Interviewer: What is the target?

Designer: An antibiotic biosynthesis monooxygenase from Thermodesulfobacteriota, possibly just one domain of it. The structures and binding effects here are all computed, not measured.

Interviewer: The target sequence is: MWIEAITVRTARLGQCVQLLEDMAAFREQGAIAGPLWFACYRNLEVENEICVHLAWKAEFQVMARTDCGLLIARRFARHGLVHHTLWKQTAYTCFK

The starting design, an 87-residue minibinder, is: NEDEFDFTAKELVILLMSFLKDYSDDASLKSKFDNADVDSMSEKEGKKFLKKNKGSIKDALIDFFEEYNVDYEIQNNFLKRFDSIIE

Predicted starting complex, target first:
Amino acid sequence: MWIEAITVRTARLGQCVQLLEDMAAFREQGAIAGPLWFACYRNLEVENEICVHLAWKAEFQVMARTDCGLLIARRFARHGLVHHTLWKQTAYTCFK
Amino acid sequence: NEDEFDFTAKELVILLMSFLKDYSDDASLKSKFDNADVDSMSEKEGKKFLKKNKGSIKDALIDFFEEYNVDYEIQNNFLKRFDSIIE
Repeated sequence: MWIEAITVRTARLGQCVQLLEDMAAFREQGAIAGPLWFACYRNLEVENEICVHLAWKAEFQVMARTDCGLLIARRFARHGLVHHTLWKQTAYTCFK
Repeated sequence: NEDEFDFTAKELVILLMSFLKDYSDDASLKSKFDNADVDSMSEKEGKKFLKKNKGSIKDALIDFFEEYNVDYEIQNNFLKRFDSIIE
């Protein structure tokens, strides 16, 4: 499994709120299709930052940003500075 | 409605101060932001500060865009918006 992470730091807090609404709309519309799961996060230390994780099966096209991820990154970029990273899972432990 | 979400100069200074803290190795530029009393800046002071430091700021942005392989259209749009704000 690998994770596609898209993070934006916005200039204004209201822009983070708008982007969270956009992500909810994308989920409802089925625009996010193909990943094993989708998760959206707020940064607990930086209130004007959010992150989205797309989890992809290892057989899916890895080592490249997906069309879905680029759609999200372009939407995020309207309101701030974006970074778009790919993470390979090397270990997993579930406690209990 | 994209224009409704554009930055003021002060907002851009605040965003860049937050950004540089986490995403830049340029200690001199970070020190300039730390010493600038950003929260007290007017719009005119924000524009002047950004103009004075624009070369170093753009270098930090370009390094970030390359490190995180940011899409070229996203990079160019941000740099164009930066230039428009400090005009």

Where does it sit?

Designer: Across target strands bearing Arg9, Leu81 and His83, flanked by the Arg12 and Arg65 loops and a helical stretch around Ala73 and Ala77. Binder helices 1, 3 and 4 supply most contacts.

Interviewer: The first trial edits binder helix 1: Leu15Lys + Phe19Asn + Tyr23Thr. What happens?

Designer: It ranks far lower, with no reliable pose. Leu15 and Phe19 originally cover target Leu81, and Tyr23 hydrogen-bonds to target His83. Polar replacements probably suit that greasy leucine poorly. The start remains the baseline, which changes only when a trial ranks higher.

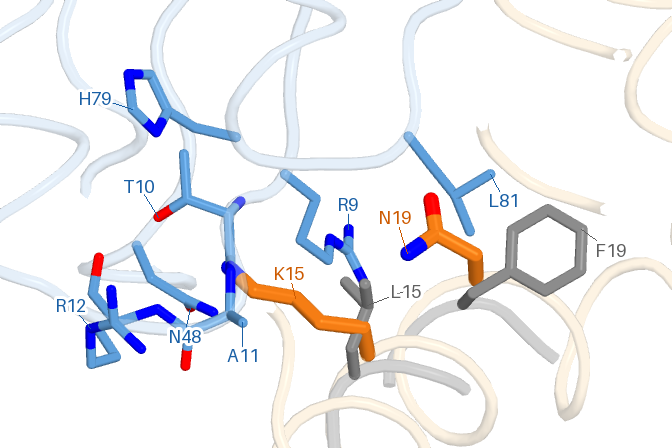
Leu15Lys and Phe19Asn, overlaid on the earlier pose near target Arg9 and Leu81, with old side chains gray, new ones orange and target residues blue. Only one of the repeated predictions is pictured each time, with dashes for its possible hydrogen bonds; the description keeps to bonds found in a majority of the models.

Interviewer: What about Asp6Ser + Phe19Leu + Phe64Ser?

Designer: That is predicted to weaken binding, and placement is again uncertain. Loop residue Asp6 only grazes target Arg12 beforehand, but the phenylalanines lie against target Leu81, Val82 and His83. Losing both rings plausibly removes too much nonpolar surface.

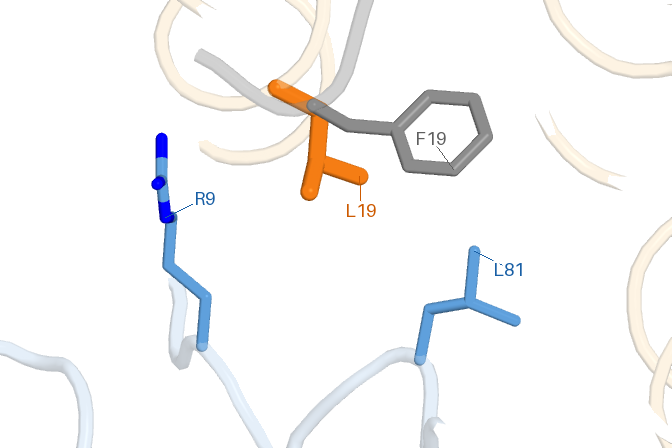
Phe19Leu beside target Arg9 and Leu81.

Interviewer: And Phe5Leu + Asn76Thr?

Designer: This ranks higher and becomes the baseline. Phe5, in the opening loop, brushes target Arg78 and His79, whereas Leu5 makes no lasting contact. Neither does either residue at 76, in helix 4, so contacts leave the gain unexplained.

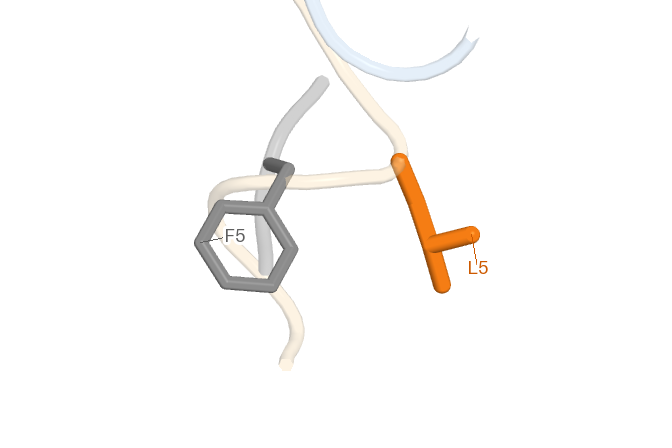
Phe5Leu, with the old binder overlaid on the new pose and no target residue near enough to draw.

Interviewer: How does Tyr68Ile + Asn69Gln + Arg81His fare?

Designer: It ranks much lower, without a dependable pose. In the baseline, Tyr68 rests on target His83, Asn69 makes a backbone hydrogen bond with target Arg65, and binder Arg81 bonds to the backbone of target Arg78. Disturbing any of these could matter.

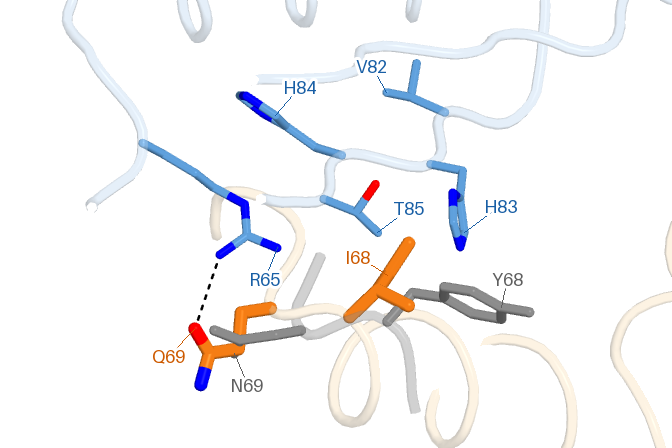
Tyr68Ile and Asn69Gln near target Arg65 and His83.

Interviewer: What do the loop edits Phe7Ala + Asp71Glu do?

Designer: They are predicted to strengthen binding, and both join the baseline. Ala7 gives up Phe7's packing against target Ala11 and His79, while Glu71 keeps the contact with target Leu70. Binder Leu5 now reaches target His79 and Gly80, and Asp6 gains a backbone hydrogen bond with target Arg12. Removing the ring may let the loop settle, though neither edit is tested alone.

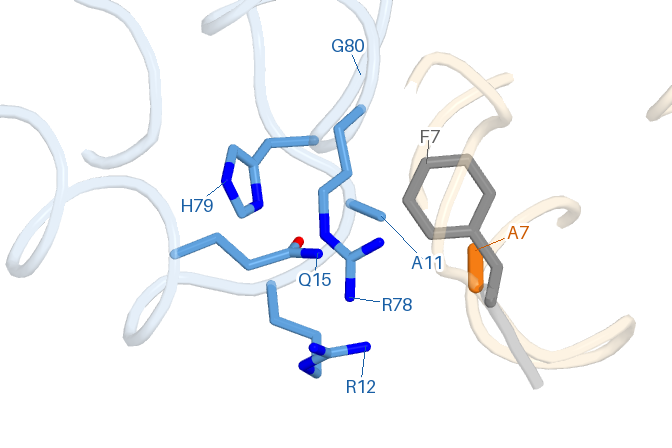
Phe7Ala near target Ala11, Arg12 and His79.

Interviewer: Next, Tyr68His + Ile74Leu?

Designer: The pair ranks lower. In helix 3, His68 retains target His83 but loses Tyr68's contact with Thr85. In helix 4, Leu74 only skims target Ala73 and Ala77, where Ile74 sits snugly. Both patches seem to loosen.

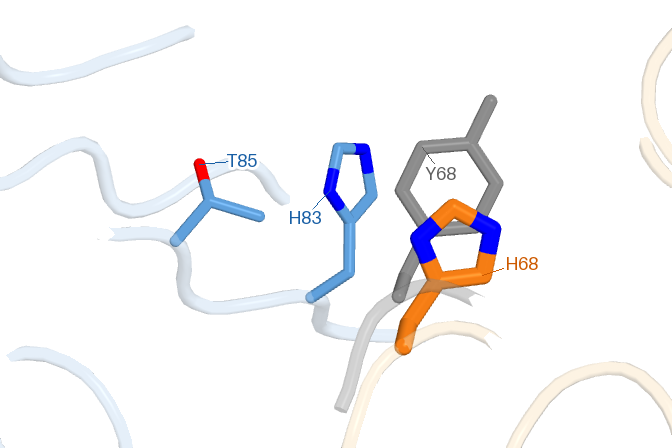
Tyr68His beside target His83 and Thr85.

Interviewer: And Phe19Ala + Asn69Tyr?

Designer: Binding is predicted to weaken sharply. Ala19 hardly reaches target Leu81, and binder Asp22 loses its salt bridge to target Arg9. Tyr69 leans on target Arg65 in place of the backbone hydrogen bond. Binder Phe64 picks up Leu81, but a methyl group at 19 probably leaves too large a gap.

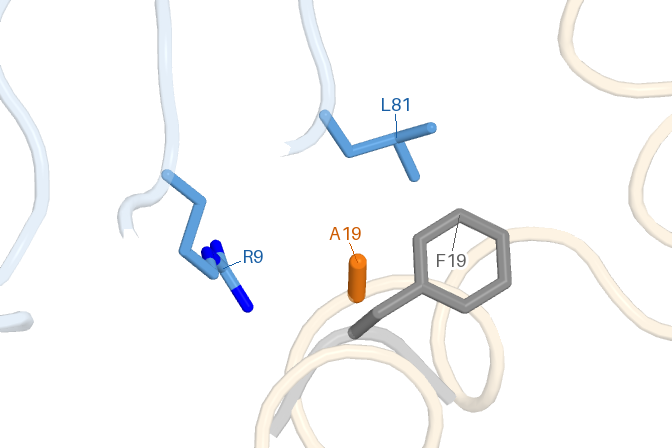
Phe19Ala with target Arg9 and Leu81.

Interviewer: What comes of Ser18Trp + Tyr23Ser, in helix 1?

Designer: It ranks far lower. Trp18 keeps the backbone hydrogen bond with target Arg9 and touches Asn48, but loses the bond made by serine's hydroxyl. Ser23 drops Tyr23's already faint contacts. A small polar partner may suit Arg9 better than a bulky ring.

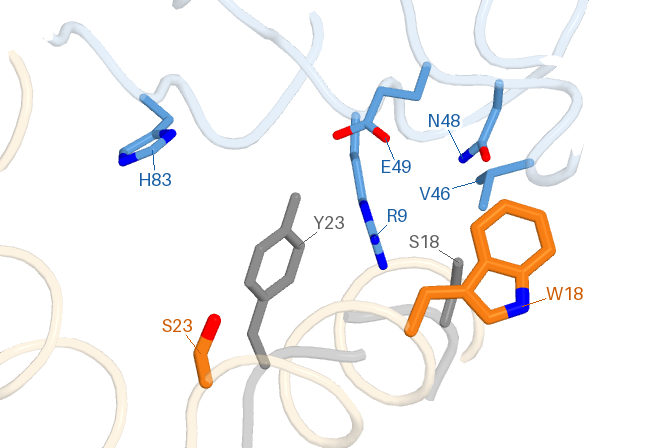
Ser18Trp and Tyr23Ser near target Arg9, Asn48 and His83.

Interviewer: How about Glu11Gln + Glu73Ser?

Designer: Predicted binding weakens. Neutral Gln11, in helix 1, touches target Ala11 but cannot keep the salt bridge to Arg12, and binder Asp6 loses backbone hydrogen bonds too. Position 73 just brushes target Arg74 either way, making the charge at 11 the likelier cause.

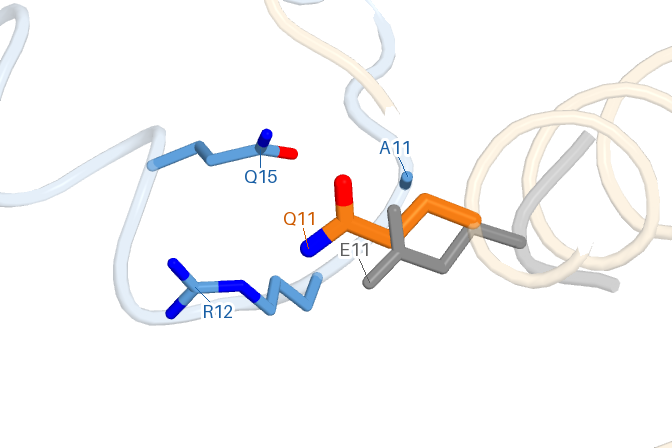
Glu11Gln beside target Ala11 and Arg12.

Interviewer: And Leu5Ala + Ile74Pro?

Designer: That ranks much lower. Ala5 largely loses Leu5's hold on target His79 and Gly80, and Asp6 loses its bonds to target Arg12. Pro74 trades target Ala77 for Arg74 and, lacking a backbone NH, may also distort helix 4.

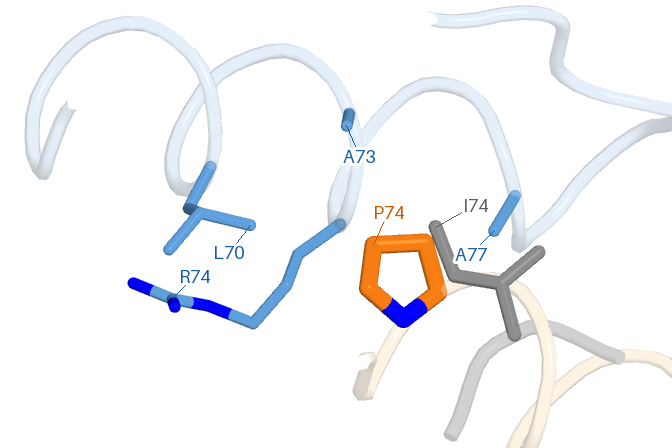
Ile74Pro near target Ala73, Arg74 and Ala77.

Interviewer: What follows from Ala7Pro + Tyr68Ala?

Designer: A large predicted weakening of binding. Ala68 still meets target His83 and adds a backbone hydrogen bond with Arg65, but loses Thr85. Pro7 contacts target Ala11, yet Leu5's packing and Asp6's salt bridge disappear, perhaps because proline constrains the loop.

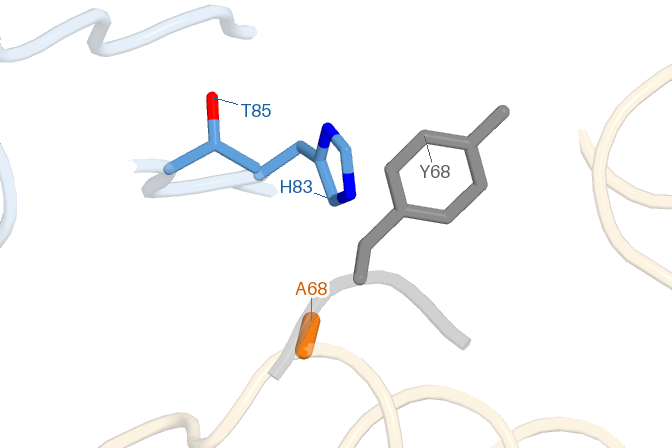
Tyr68Ala beside target His83 and Thr85.

Interviewer: Then Glu4Gln + Phe19Asp + Glu71Val?

Designer: It ranks far below the baseline. Asp19 gains a salt bridge to target Arg9 but places a charge against Leu81, probably at a cost in shedding water. Val71 adds target Arg65 to its Leu70 contact, position 4 stays peripheral, and Asp6 lets go of target Arg12.

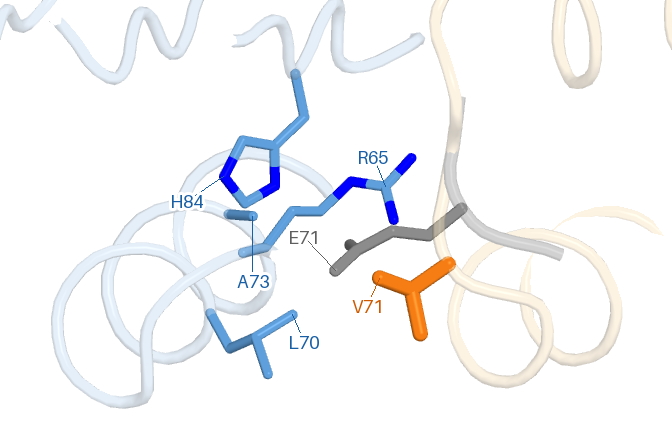
Glu71Val near target Arg65 and Leu70.

Interviewer: What about Asp3Gln + Leu5Tyr, in the opening loop?

Designer: Predicted binding is about unchanged, so the baseline stays. Tyr5 covers target His79 and Gly80 as leucine does, and Gln3 presses closer to target Arg74. New helix 1 contacts may offset the loss of Asp6's bonds to target Arg12 and Gln15.

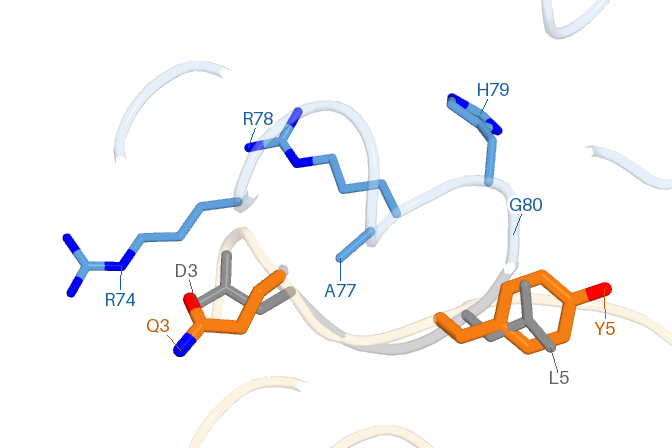
Leu5Tyr and Asp3Gln near target Arg74, His79 and Gly80.

Interviewer: And Asp3Ser + Phe19His?

Designer: This is predicted to weaken binding greatly. Ser3 moves onto target Arg74, while His19 keeps target Leu81 and hydrogen-bonds to Arg9's backbone. Asp6 loses Arg12, but it also does so in the preceding, neutral trial. I suspect histidine is too polar a cover for Leu81.

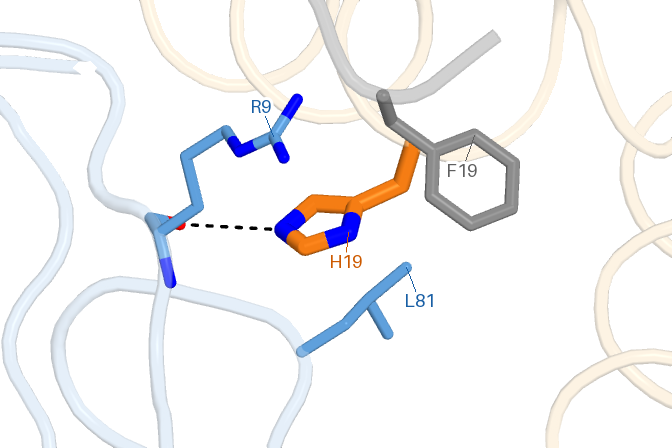
Phe19His with target Arg9 and Leu81.

Interviewer: Where does Asp6Glu + Glu11Leu land?

Designer: It ranks lower. Both original acids form salt bridges with target Arg12. Leu11 lies against Ala11 and Arg12 but has no charge, and Glu6 makes no persistent contact, losing the backbone bonds as well. Keeping the charge at 6 is apparently not enough here.

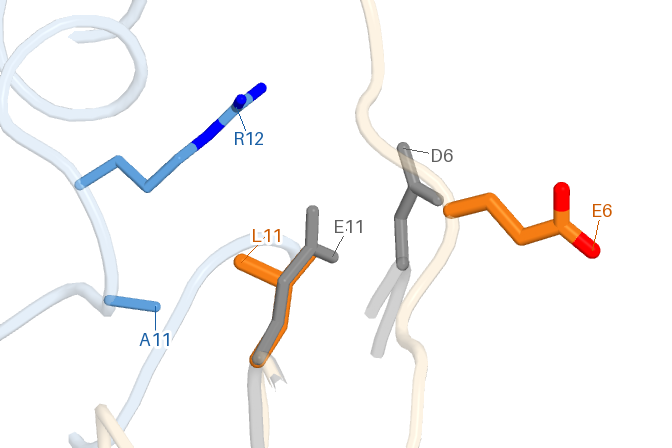
Asp6Glu and Glu11Leu near target Ala11 and Arg12, with the old binder overlaid on the new pose.

Interviewer: How does Leu61Val + Phe78Tyr do?

Designer: Far lower in rank. From helices 3 and 4, both original residues touch target Leu81. The shorter Val61 scarcely reaches it, and Tyr78 keeps contact but brings a hydroxyl to a nonpolar cluster. Either could account for the drop.

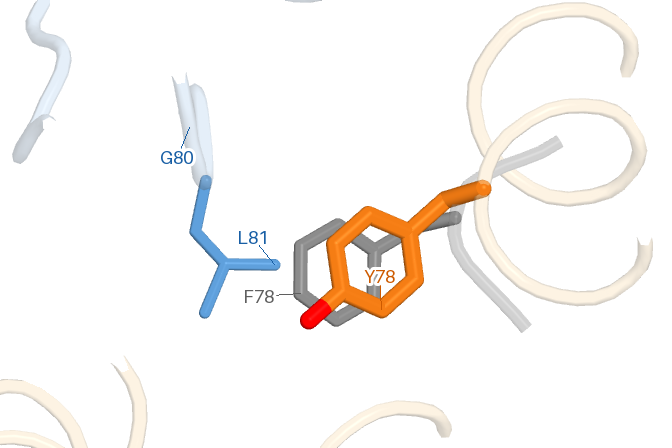
Phe78Tyr beside target Gly80 and Leu81.

Interviewer: And Phe64Trp + Tyr68Met + Ile74Leu?

Designer: The combination is predicted to strengthen binding and becomes the baseline. The larger Trp64 spans target Leu81 and His83, where Phe64 touches only His83. Flexible Met68 keeps His83 but not Thr85. Leu74 shifts from the target alanines to Arg74 and Val82, and binder Glu71 gains a salt bridge to target Arg65 and a hydrogen bond to His84. Ile74Leu also appears in a lower-ranked trial, so its value may depend on its neighbours.

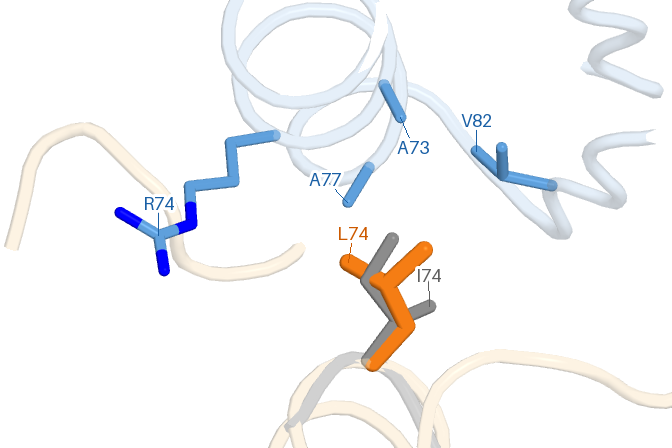
Ile74Leu near target Ala73, Arg74, Ala77 and Val82.

Interviewer: Which design is best overall?

Designer: That one, carrying Phe5Leu + Phe7Ala + Phe64Trp + Tyr68Met + Asp71Glu + Ile74Leu + Asn76Thr. It ranks far higher than the start, with a confidently predicted interface.

Its sequence is: NEDELDATAKELVILLMSFLKDYSDDASLKSKFDNADVDSMSEKEGKKFLKKNKGSIKDALIDWFEEMNVEYELQTNFLKRFDSIIE

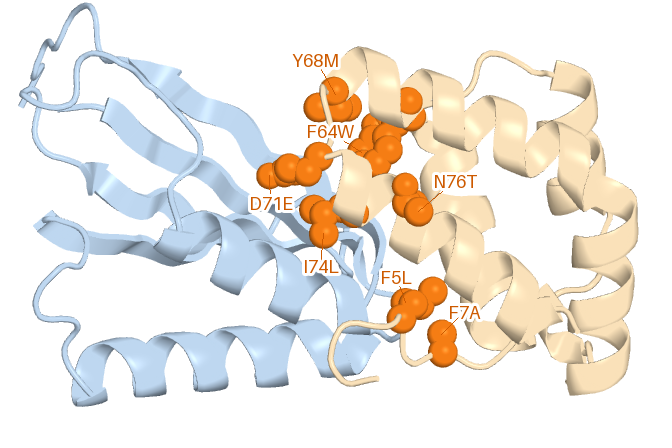
The final complex, with the target pale blue, the binder pale orange and side chains that differ from the start as orange spheres.

Interviewer: So what does this target want from a binder?

Designer: The predictions favor a nonpolar cluster around target Leu81, made of binder Leu15, Phe19, Leu61, Trp64, Phe65 and Phe78, with Trp64 and Met68 covering target His83. Around it, they favor partners for the target's arginines: Asp6 and Glu11 for Arg12, Ser18 and Asp22 for Arg9, and Glu71 for Arg65. The opening loop seems to prefer a sizeable side chain at 5 and alanine at 7.

Edits always come in groups, so individual effects remain inferences. Still, every trial replacing Phe19 ranks lower, even when new polar bonds form. The predictions argue against shrinking the cluster or making it polar, removing the acids at Arg12, and putting proline at 7 or 74.